# Redesigning a nanobody against a Nitunavirus protein

Our target was a DUF1292 domain-containing protein from Nitunavirus: MRMGNKKRGLFSHLILTQYVDEVGNTHKFGTSDAIYDKDGTALDYQVDFEEGDITIEILAFNHLEDRTEEVLFTATEEDLEFFKQMVKDMEHVFTLKRLRKVSSSDTIVEDITGGEQGDE

Our starting binder was this nanobody, numbered sequentially along its chain: QVQLQESGGGLVQPGGSLRLSCSASGSGYRILRMGWYRQALGKQRELVANIFNSGLLFYIDSVKGRFTISRDNAKNMVYLQMNSLKPEDTAVYFCNAKVRSRANPFEFFDYWGQGTQVTVSS

This is the structural model for those sequences.
């Protein structure tokens, strides 16, 4: 059996960036593609493979003042459970939103937050 | 420390082109984004363009369509291609890097090159 000789790394989806320091060592890090909100605010994240952290960048482009607004948050291993929970919450909220739309626009909407909805 | 070295400035006639280059070197910091600023005589330094590691770009309105910022990720080089130059583009152009300290992840700094003169005159 012949196996393919191409390997995909764990971080092949990241845009690699590197620089060479004063003594000639290369430092590499990876950056995600950006996502956008409805107003054009961008979010990406950068992985530091050596330090083992992630810097989240939120970017807004201020054309009135000719500048970028940048907010940076560095997440470490201690923050992993927070982000896992956020992803779970996103999955639940968006699933429930889809179920509401499938049920019909003119039906009585069941309370999906744990309350009760009387039958009318 | 991060050191930034610009090159490529000079004297050019209106309508001409120049390409600026910036190399970054140093240790103890991680570069988050790079950009170009300019300072005309008697004026404050102003942003021209930013390029982020994700590939996002920003240009001020006065240079859109004429200037192109780009990056060679393998070489950690940033370029500013300046076309259709006008006398009002005359300035000292500075390479800028926004960096994060590797030892203290909540410390962010801007580093600046020494600047390269661009003069557009008839």
């Amino acid at each position: 059996m012949r196996m393919g000789n191409k390997k995909r790394g764990l971080f092949s989806h990241l845009i690699l960036t590197q620089y060479v320091d004063e003594v000639g060592n290369t430092h590499k890090f990876g950056t995600s593609d950006a996502i956008y909100d409805k107003d054009g605010t961008a979010l990406d994240y950068q992985v530091d493979f050596e330090e083992g952290d992630i810097t989240i960048e939120i970017l807004a482009f201020n054309h009135l003042e000719d500048r970028t607004e940048e907010v940076l948050f560095t997440a470490t291993e201690e923050d992993l459970e927070f982000f896992k929970q956020m992803v779970k919450d996103m999955e639940h909220v968006f699933t429930l939103k889809r179920l509401r739309k499938v049920s019909s626009s003119d039906t009585i909407v069941e309370d999906i937050t744990g309350g009760e909805q009387g039958d009318e | 420390q991060v050191q930034l070295q610009e090159s490529g400035g000079g004297l050019v006639q209106p309508g001409g082109s120049l390409r600026l280059s910036c190399s970054a070197s140093g240790s103890g910091y991680r570069i988050l984004r790079m950009g170009w600023y300019r300072q005309a005589l008697g004026k404050q330094r102003e942003l021209v363009a930013n390029i982020f590691n994700s590939g996002l770009l920003f240009y001020i309105d006065s240079v859109k369509g004429r200037f192109t910022i780009s990056r060679d990720n393998a070489k950690n080089m940033v370029y500013l291609q300046m076309n259709s130059l006008k006398p009002e583009d005359t300035a000292v152009y500075f390479c800028n890097a926004k960096v994060r300290s590797r030892a203290n992840p909540f410390e962010f700094f801007d580093y600046w090159g020494q600047g390269t003169q661009v003069t557009v005159s008839s």

All structures and binding effects here were computed, and experiments might tell a different story.

## Step 1

We began with three binder replacements: leucine 32 to isoleucine, asparagine 53 to valine and phenylalanine 58 to tyrosine. On the target, the leucine had grazed Gln46 and Leu72, the asparagine had touched Thr31, and the phenylalanine had covered a patch from Phe61 to Thr68.

This variant showed far poorer predicted binding, so the starting design remained our running best, the parent. No reliable pose emerged to explain why.

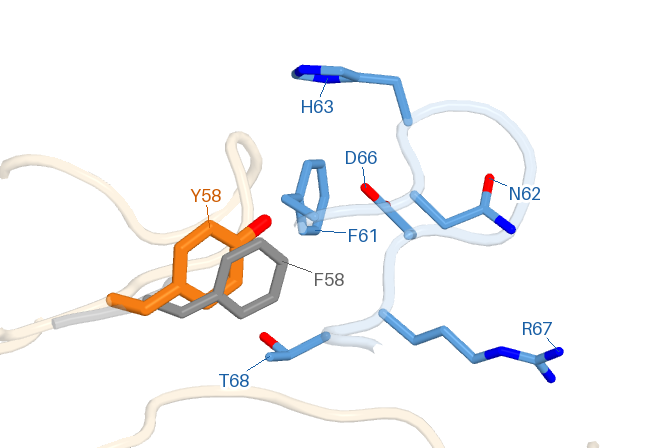
Phenylalanine 58 to tyrosine, with the old side chain gray, the new one orange and target residues, including Phe61 and Thr68, blue. In every panel, a dashed line is a polar contact in that particular model; the discussion ignores those that don't recur across predictions.

## Step 2

Next came glycine 26 to histidine, glycine 28 to phenylalanine and phenylalanine 58 to lysine. Both glycines had brushed target Tyr19, while the phenylalanine occupied its patch.

All told, the variant was predicted to bind far more weakly, and we kept the parent. Its placement was uncertain, though bulky substitutes for glycine may have strained the binder's CDR1 loop.

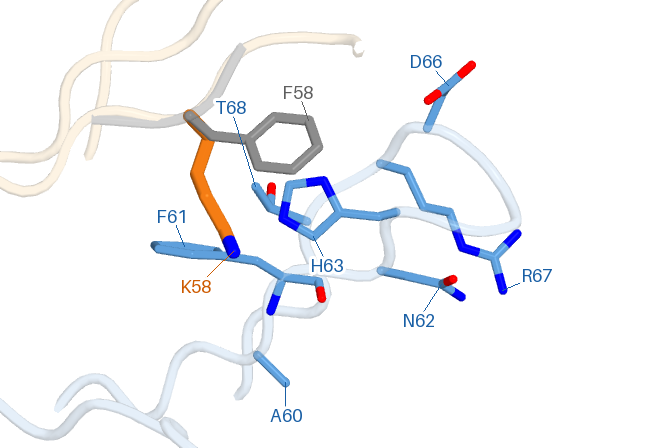
Phenylalanine 58 to lysine, overlaid on the parent's pose near target Phe61, Asp66 and Arg67.

## Step 3

We changed glycine 28 to isoleucine, arginine 30 to serine and leucine 56 to threonine. The glycine had skimmed target Tyr19, the arginine had formed salt bridges with Asp48 and Asp53, and the leucine had rested against Ala34 and Tyr36.

Upon these replacements, the modelled complex formed far less readily, and the parent stayed. Without a dependable pose, the cause remained open.

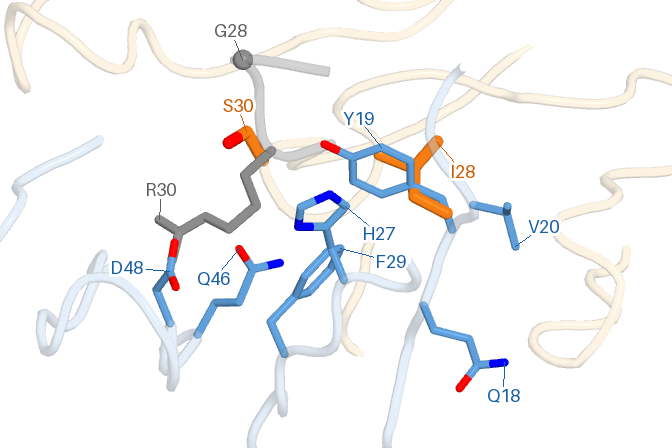
Arginine 30 to serine and glycine 28 to isoleucine, overlaid on the parent's pose near target Tyr19 and Asp48.

## Step 4

Here we tried arginine 30 to methionine, serine 54 to leucine and arginine 102 to asparagine. Both arginines had paired with target carboxylates, including Asp48, and the serine had hydrogen-bonded to Asp44.

With these introduced, the computed verdict was severe impairment, so the parent stood. No pose was trustworthy; lost charge pairing or crowding by leucine could have contributed.

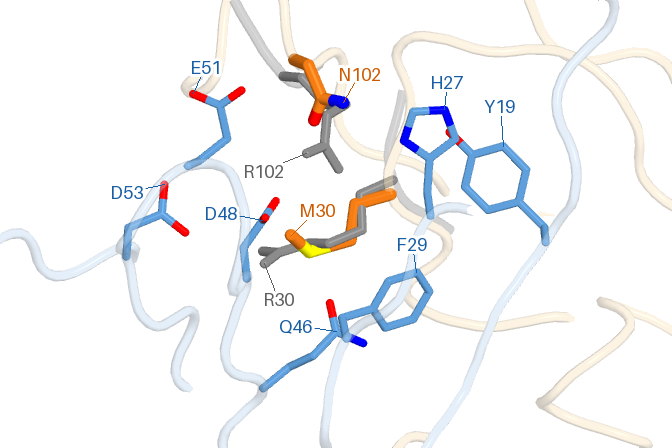
Arginine 30 to methionine and arginine 102 to asparagine, overlaid on the parent's pose near target Asp48, Glu51 and Asp53.

## Step 5

This step combined glycine 26 to asparagine, leucine 32 to glutamine and serine 54 to histidine. The originals had respectively skirted target Asp21, grazed Gln46 and Leu72, and bonded to Asp44.

According to the prediction, these made the binder much worse at holding the target, and we discarded them. The new contacts could not be established.

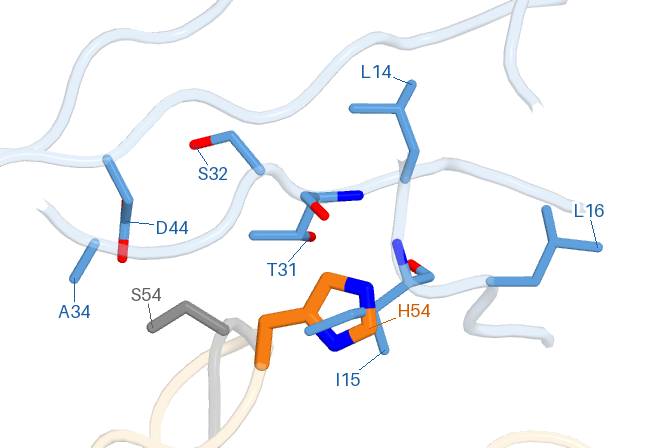
Serine 54 to histidine, overlaid on the parent's pose near target Thr31, Ala34 and Asp44.

## Step 6

Then came isoleucine 31 to leucine, serine 54 to arginine and phenylalanine 58 to tyrosine. The isoleucine had lightly touched target Phe29 and Gln46; the others had met Asp44 and the Phe61 patch.

The variant showed much poorer predicted binding, leaving the parent in place. It found no convincing pose, but this third large residue at binder position 54 suggested limited room there.

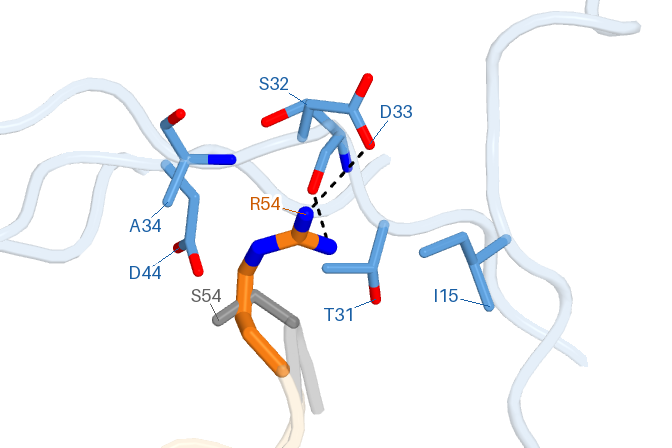
Serine 54 to arginine, beside target Asp33, Ala34 and Asp44.

## Step 7

We changed serine 27 to arginine, tyrosine 29 to tryptophan and leucine 56 to histidine. The serine had touched target Asp21, the tyrosine had made a backbone hydrogen bond with Tyr19, and the leucine had met Ala34 and Tyr36.

All told, predicted binding was far weaker, and the parent remained. The pose was unresolved, though polar histidine may have suited that hydrophobic spot poorly.

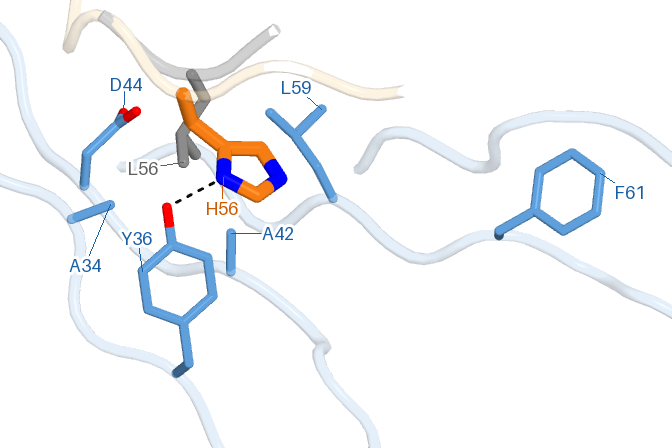
Leucine 56 to histidine, beside target Ala34, Tyr36 and Leu59.

## Step 8

Next were phenylalanine 52 to tyrosine, arginine 102 to lysine and phenylalanine 106 to asparagine. The first had lain against target Leu59, Thr68 and Glu70, the second had paired with Asp48, Glu50 and Glu51, and the third had no lasting partner.

Upon these replacements, the modelled complex formed more readily, giving us a new parent. The pose shifted. Binder Tyr52 hydrogen-bonded to target Glu57, and binder Asn106 to the backbone of target Thr74, while the lysine only grazed Glu51. The new polar contacts may have outweighed the lost salt bridges.

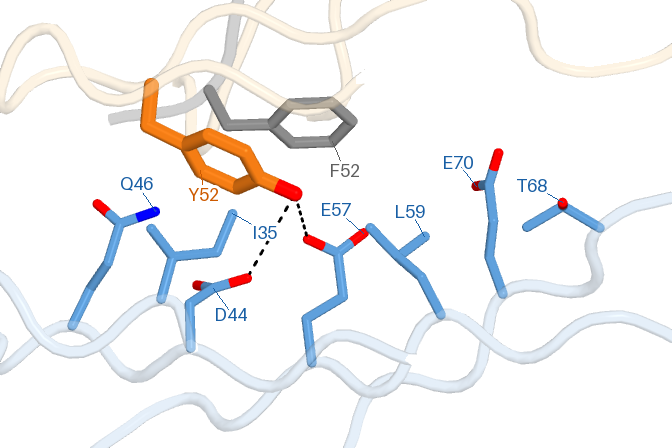
Phenylalanine 52 to tyrosine, beside target Asp44, Glu57 and Leu59.

## Step 9

We tried asparagine 53 to leucine, serine 54 to alanine and phenylalanine 58 to aspartate. In this parent, the asparagine had hydrogen-bonded to target Gln46, the serine had touched Ile15 and Thr31, and the phenylalanine had contacted Ala42, Leu59 and Thr68.

With these introduced, the computed verdict was improvement, and all three went forward. The pose moved again. Binder Leu53 lay against target Tyr45, Gln46 and Glu57, and the alanine nestled beside Asp33, Ala34 and Asp44. Both made backbone hydrogen bonds, while the aspartate bonded to target Thr68. A snugger fit of the CDR2 loop plausibly helped.

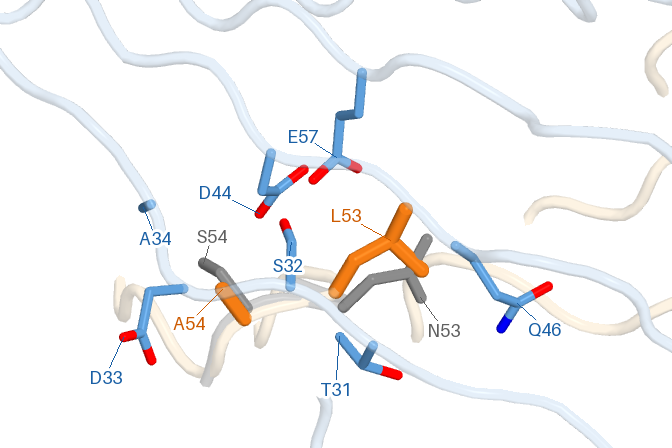
Asparagine 53 to leucine and serine 54 to alanine, with the old binder overlaid on the new pose near target Asp44, Gln46 and Glu57.

## Step 10

Then came glycine 26 to serine, arginine 30 to valine and leucine 56 to isoleucine. The glycine had skimmed target Asp21, Asn25 and His27, the arginine had paired with Asp48 and Glu50, and the leucine had met Tyr36 and Leu59.

According to the prediction, these made the binder better at holding the target, and it became the parent. Binder Ser26 made backbone hydrogen bonds to target Asp21 and Asn25, and binder Ile31 gained one to target Gln46. The isoleucine at 56 met target Ala34 and Leu59, while the valine made little contact. Backbone bonding apparently compensated for the lost salt bridges.

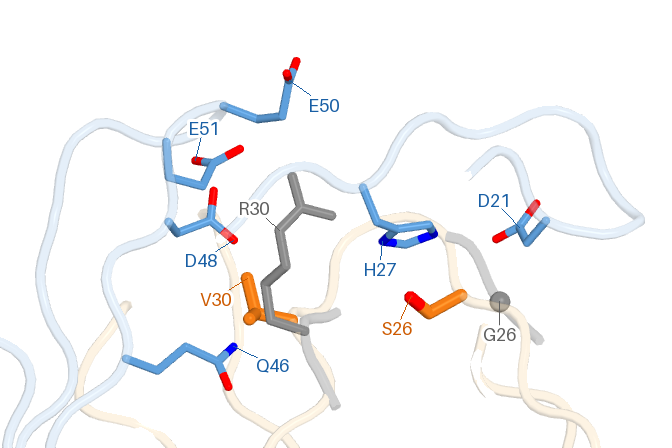
Arginine 30 to valine and glycine 26 to serine, near target Asp21, Gln46 and Asp48.

## Step 11

We changed serine 26 to glycine, serine 27 to phenylalanine and arginine 33 to lysine. These had respectively bonded to target Asp21 and Asn25, brushed Asn25, and paired with Glu70.

The variant showed far poorer predicted binding and was dropped. Lysine preserved the salt bridge, but neither of the other new residues held a contact, and binder Ile31 lost its backbone bond. A loosened CDR1 seemed the likely cause.

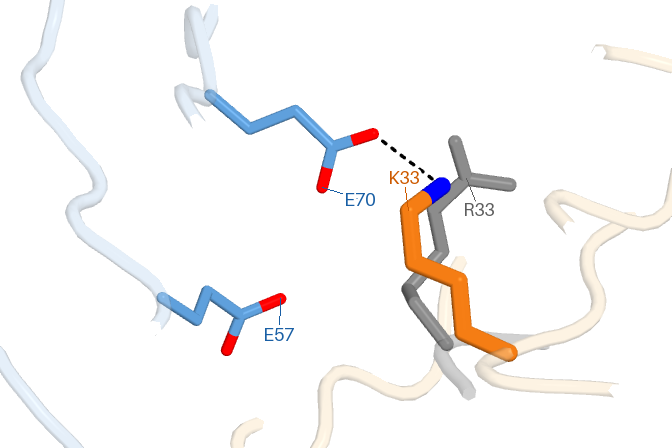
Arginine 33 to lysine, beside target Glu57 and Glu70.

## Step 12

Here we made a single replacement, tyrosine 52 to leucine. The tyrosine had rested against target Glu57, Leu59, Thr68 and Glu70.

All told, the variant was expected to bind far more weakly, so we kept the parent. Leucine retained only target Leu59, and binder Ser26 lost its backbone bonds. The broad ring probably steadied the whole pose.

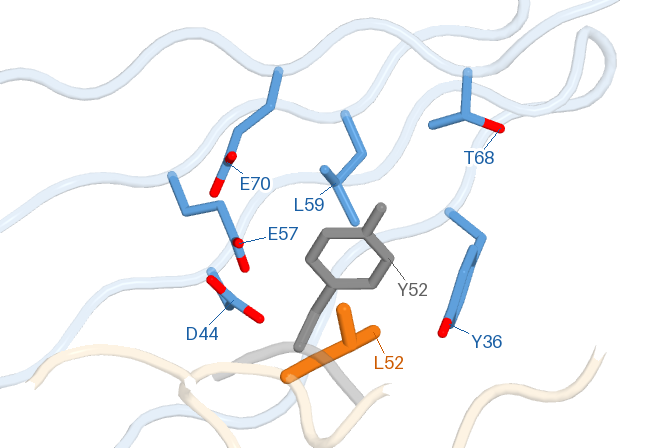
Tyrosine 52 to leucine, among target Glu57, Leu59, Thr68 and Glu70.

## Step 13

Starting from the same ring contacts, we tried tyrosine 52 to lysine.

Upon this replacement, the modelled complex formed far less readily, and tyrosine stayed. Lysine touched target Leu59 without pairing with either nearby glutamate, and binder Ser26 again lost its bonds. Positive charge apparently could not substitute for shape.

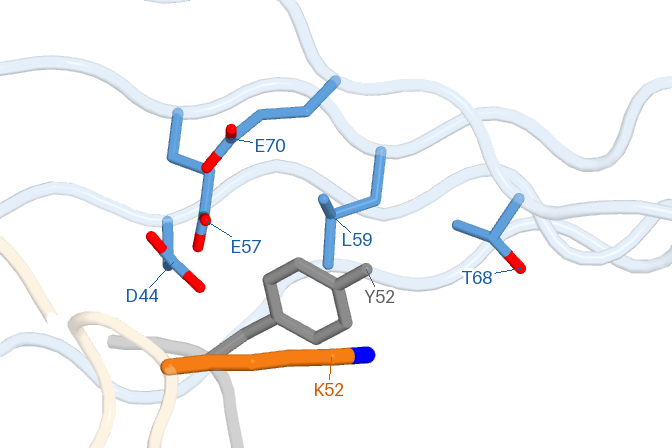
Tyrosine 52 to lysine, among target Glu57, Leu59 and Glu70.

## Step 14

Next was methionine 34 to arginine. The methionine had made no consistent contact with the target.

With arginine introduced, the computed verdict was improvement, and this became the parent. Arginine made no consistent contact either, so the contacts did not explain the gain.

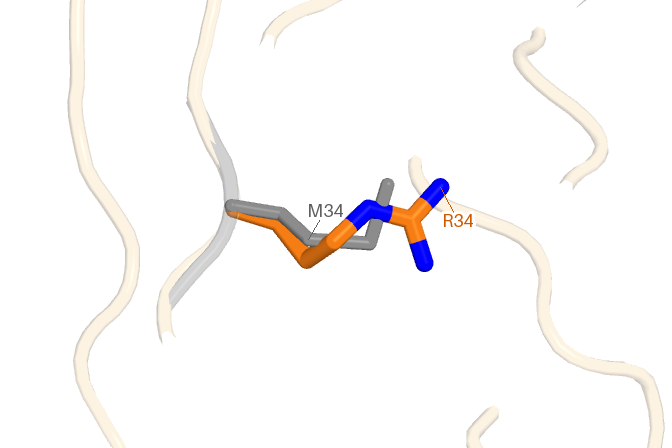
Methionine 34 to arginine, with no target residue close enough to draw.

## Step 15

We combined valine 30 to asparagine, tyrosine 52 to histidine and phenylalanine 108 to tyrosine. The valine had grazed target Gln46, Asp48 and Glu51, the tyrosine had covered the Leu59 patch, and the phenylalanine had met Leu72 and Phe73.

According to the prediction, these made the binder much worse at holding the target, and the parent stood. Asparagine hydrogen-bonded to target Asp48, and the new tyrosine to Phe73 and Thr74, but histidine kept only Leu59. That echoed the single replacements at binder position 52, making histidine the likeliest cause.

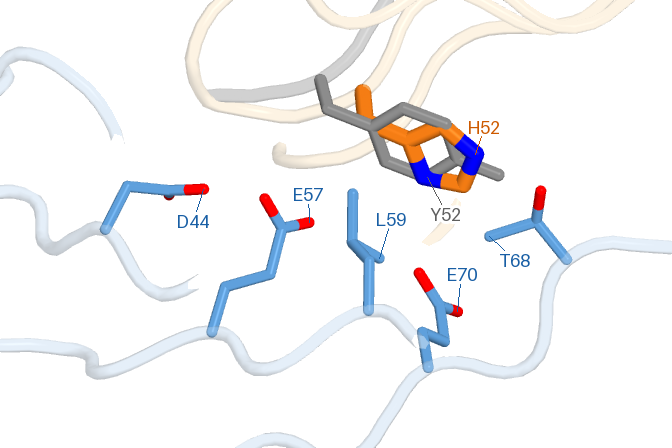
Tyrosine 52 to histidine, among target Glu57, Leu59 and Thr68.

## What this target wanted

The best design came from step 14 and included the replacements from steps 8, 9 and 10. It was predicted to bind far better than the start, with a confidently modelled interface: QVQLQESGGGLVQPGGSLRLSCSASSSGYVILRRGWYRQALGKQRELVANIYLAGILDYIDSVKGRFTISRDNAKNMVYLQMNSLKPEDTAVYFCNAKVRSKANPNEFFDYWGQGTQVTVSS

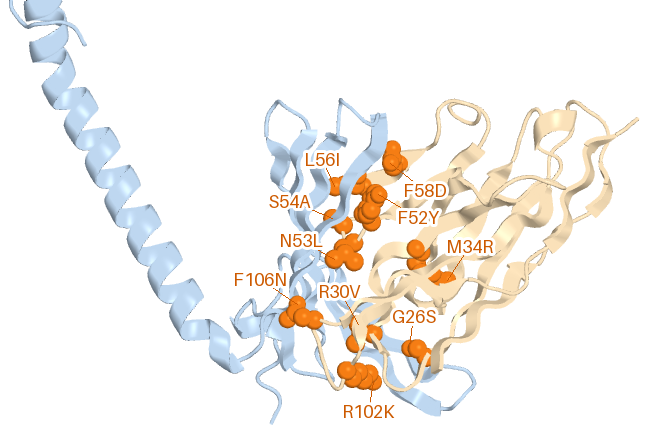
The final complex, with the target pale blue, the binder pale orange and side chains that differ from the start as orange spheres.

The predictions favored an interface centered on the binder's CDR2. The firmest evidence was for a broad aromatic residue, Tyr52, across target Glu57, Leu59, Thr68 and Glu70. Grouped replacements also supported hydrophobic side chains at binder positions 53 and 56, a small one at 54, and a hydrogen-bonding aspartate at 58.

Around that center, the favored binder made backbone bonds through Ser26 and Ile31. Its positive Arg33, Arg100 and Lys102 met target Glu70, Asp53 and Glu51, while its polar Asn106 and aromatic Phe108 held the target strand from Leu72 to Thr74. Binder Arg34 was favored for reasons unknown.

The predictions argued against leucine or lysine at binder position 52 and, less directly, against histidine there, bulk at 28 or 54, polar residues at 56, and changes that cost CDR1 its backbone bonds.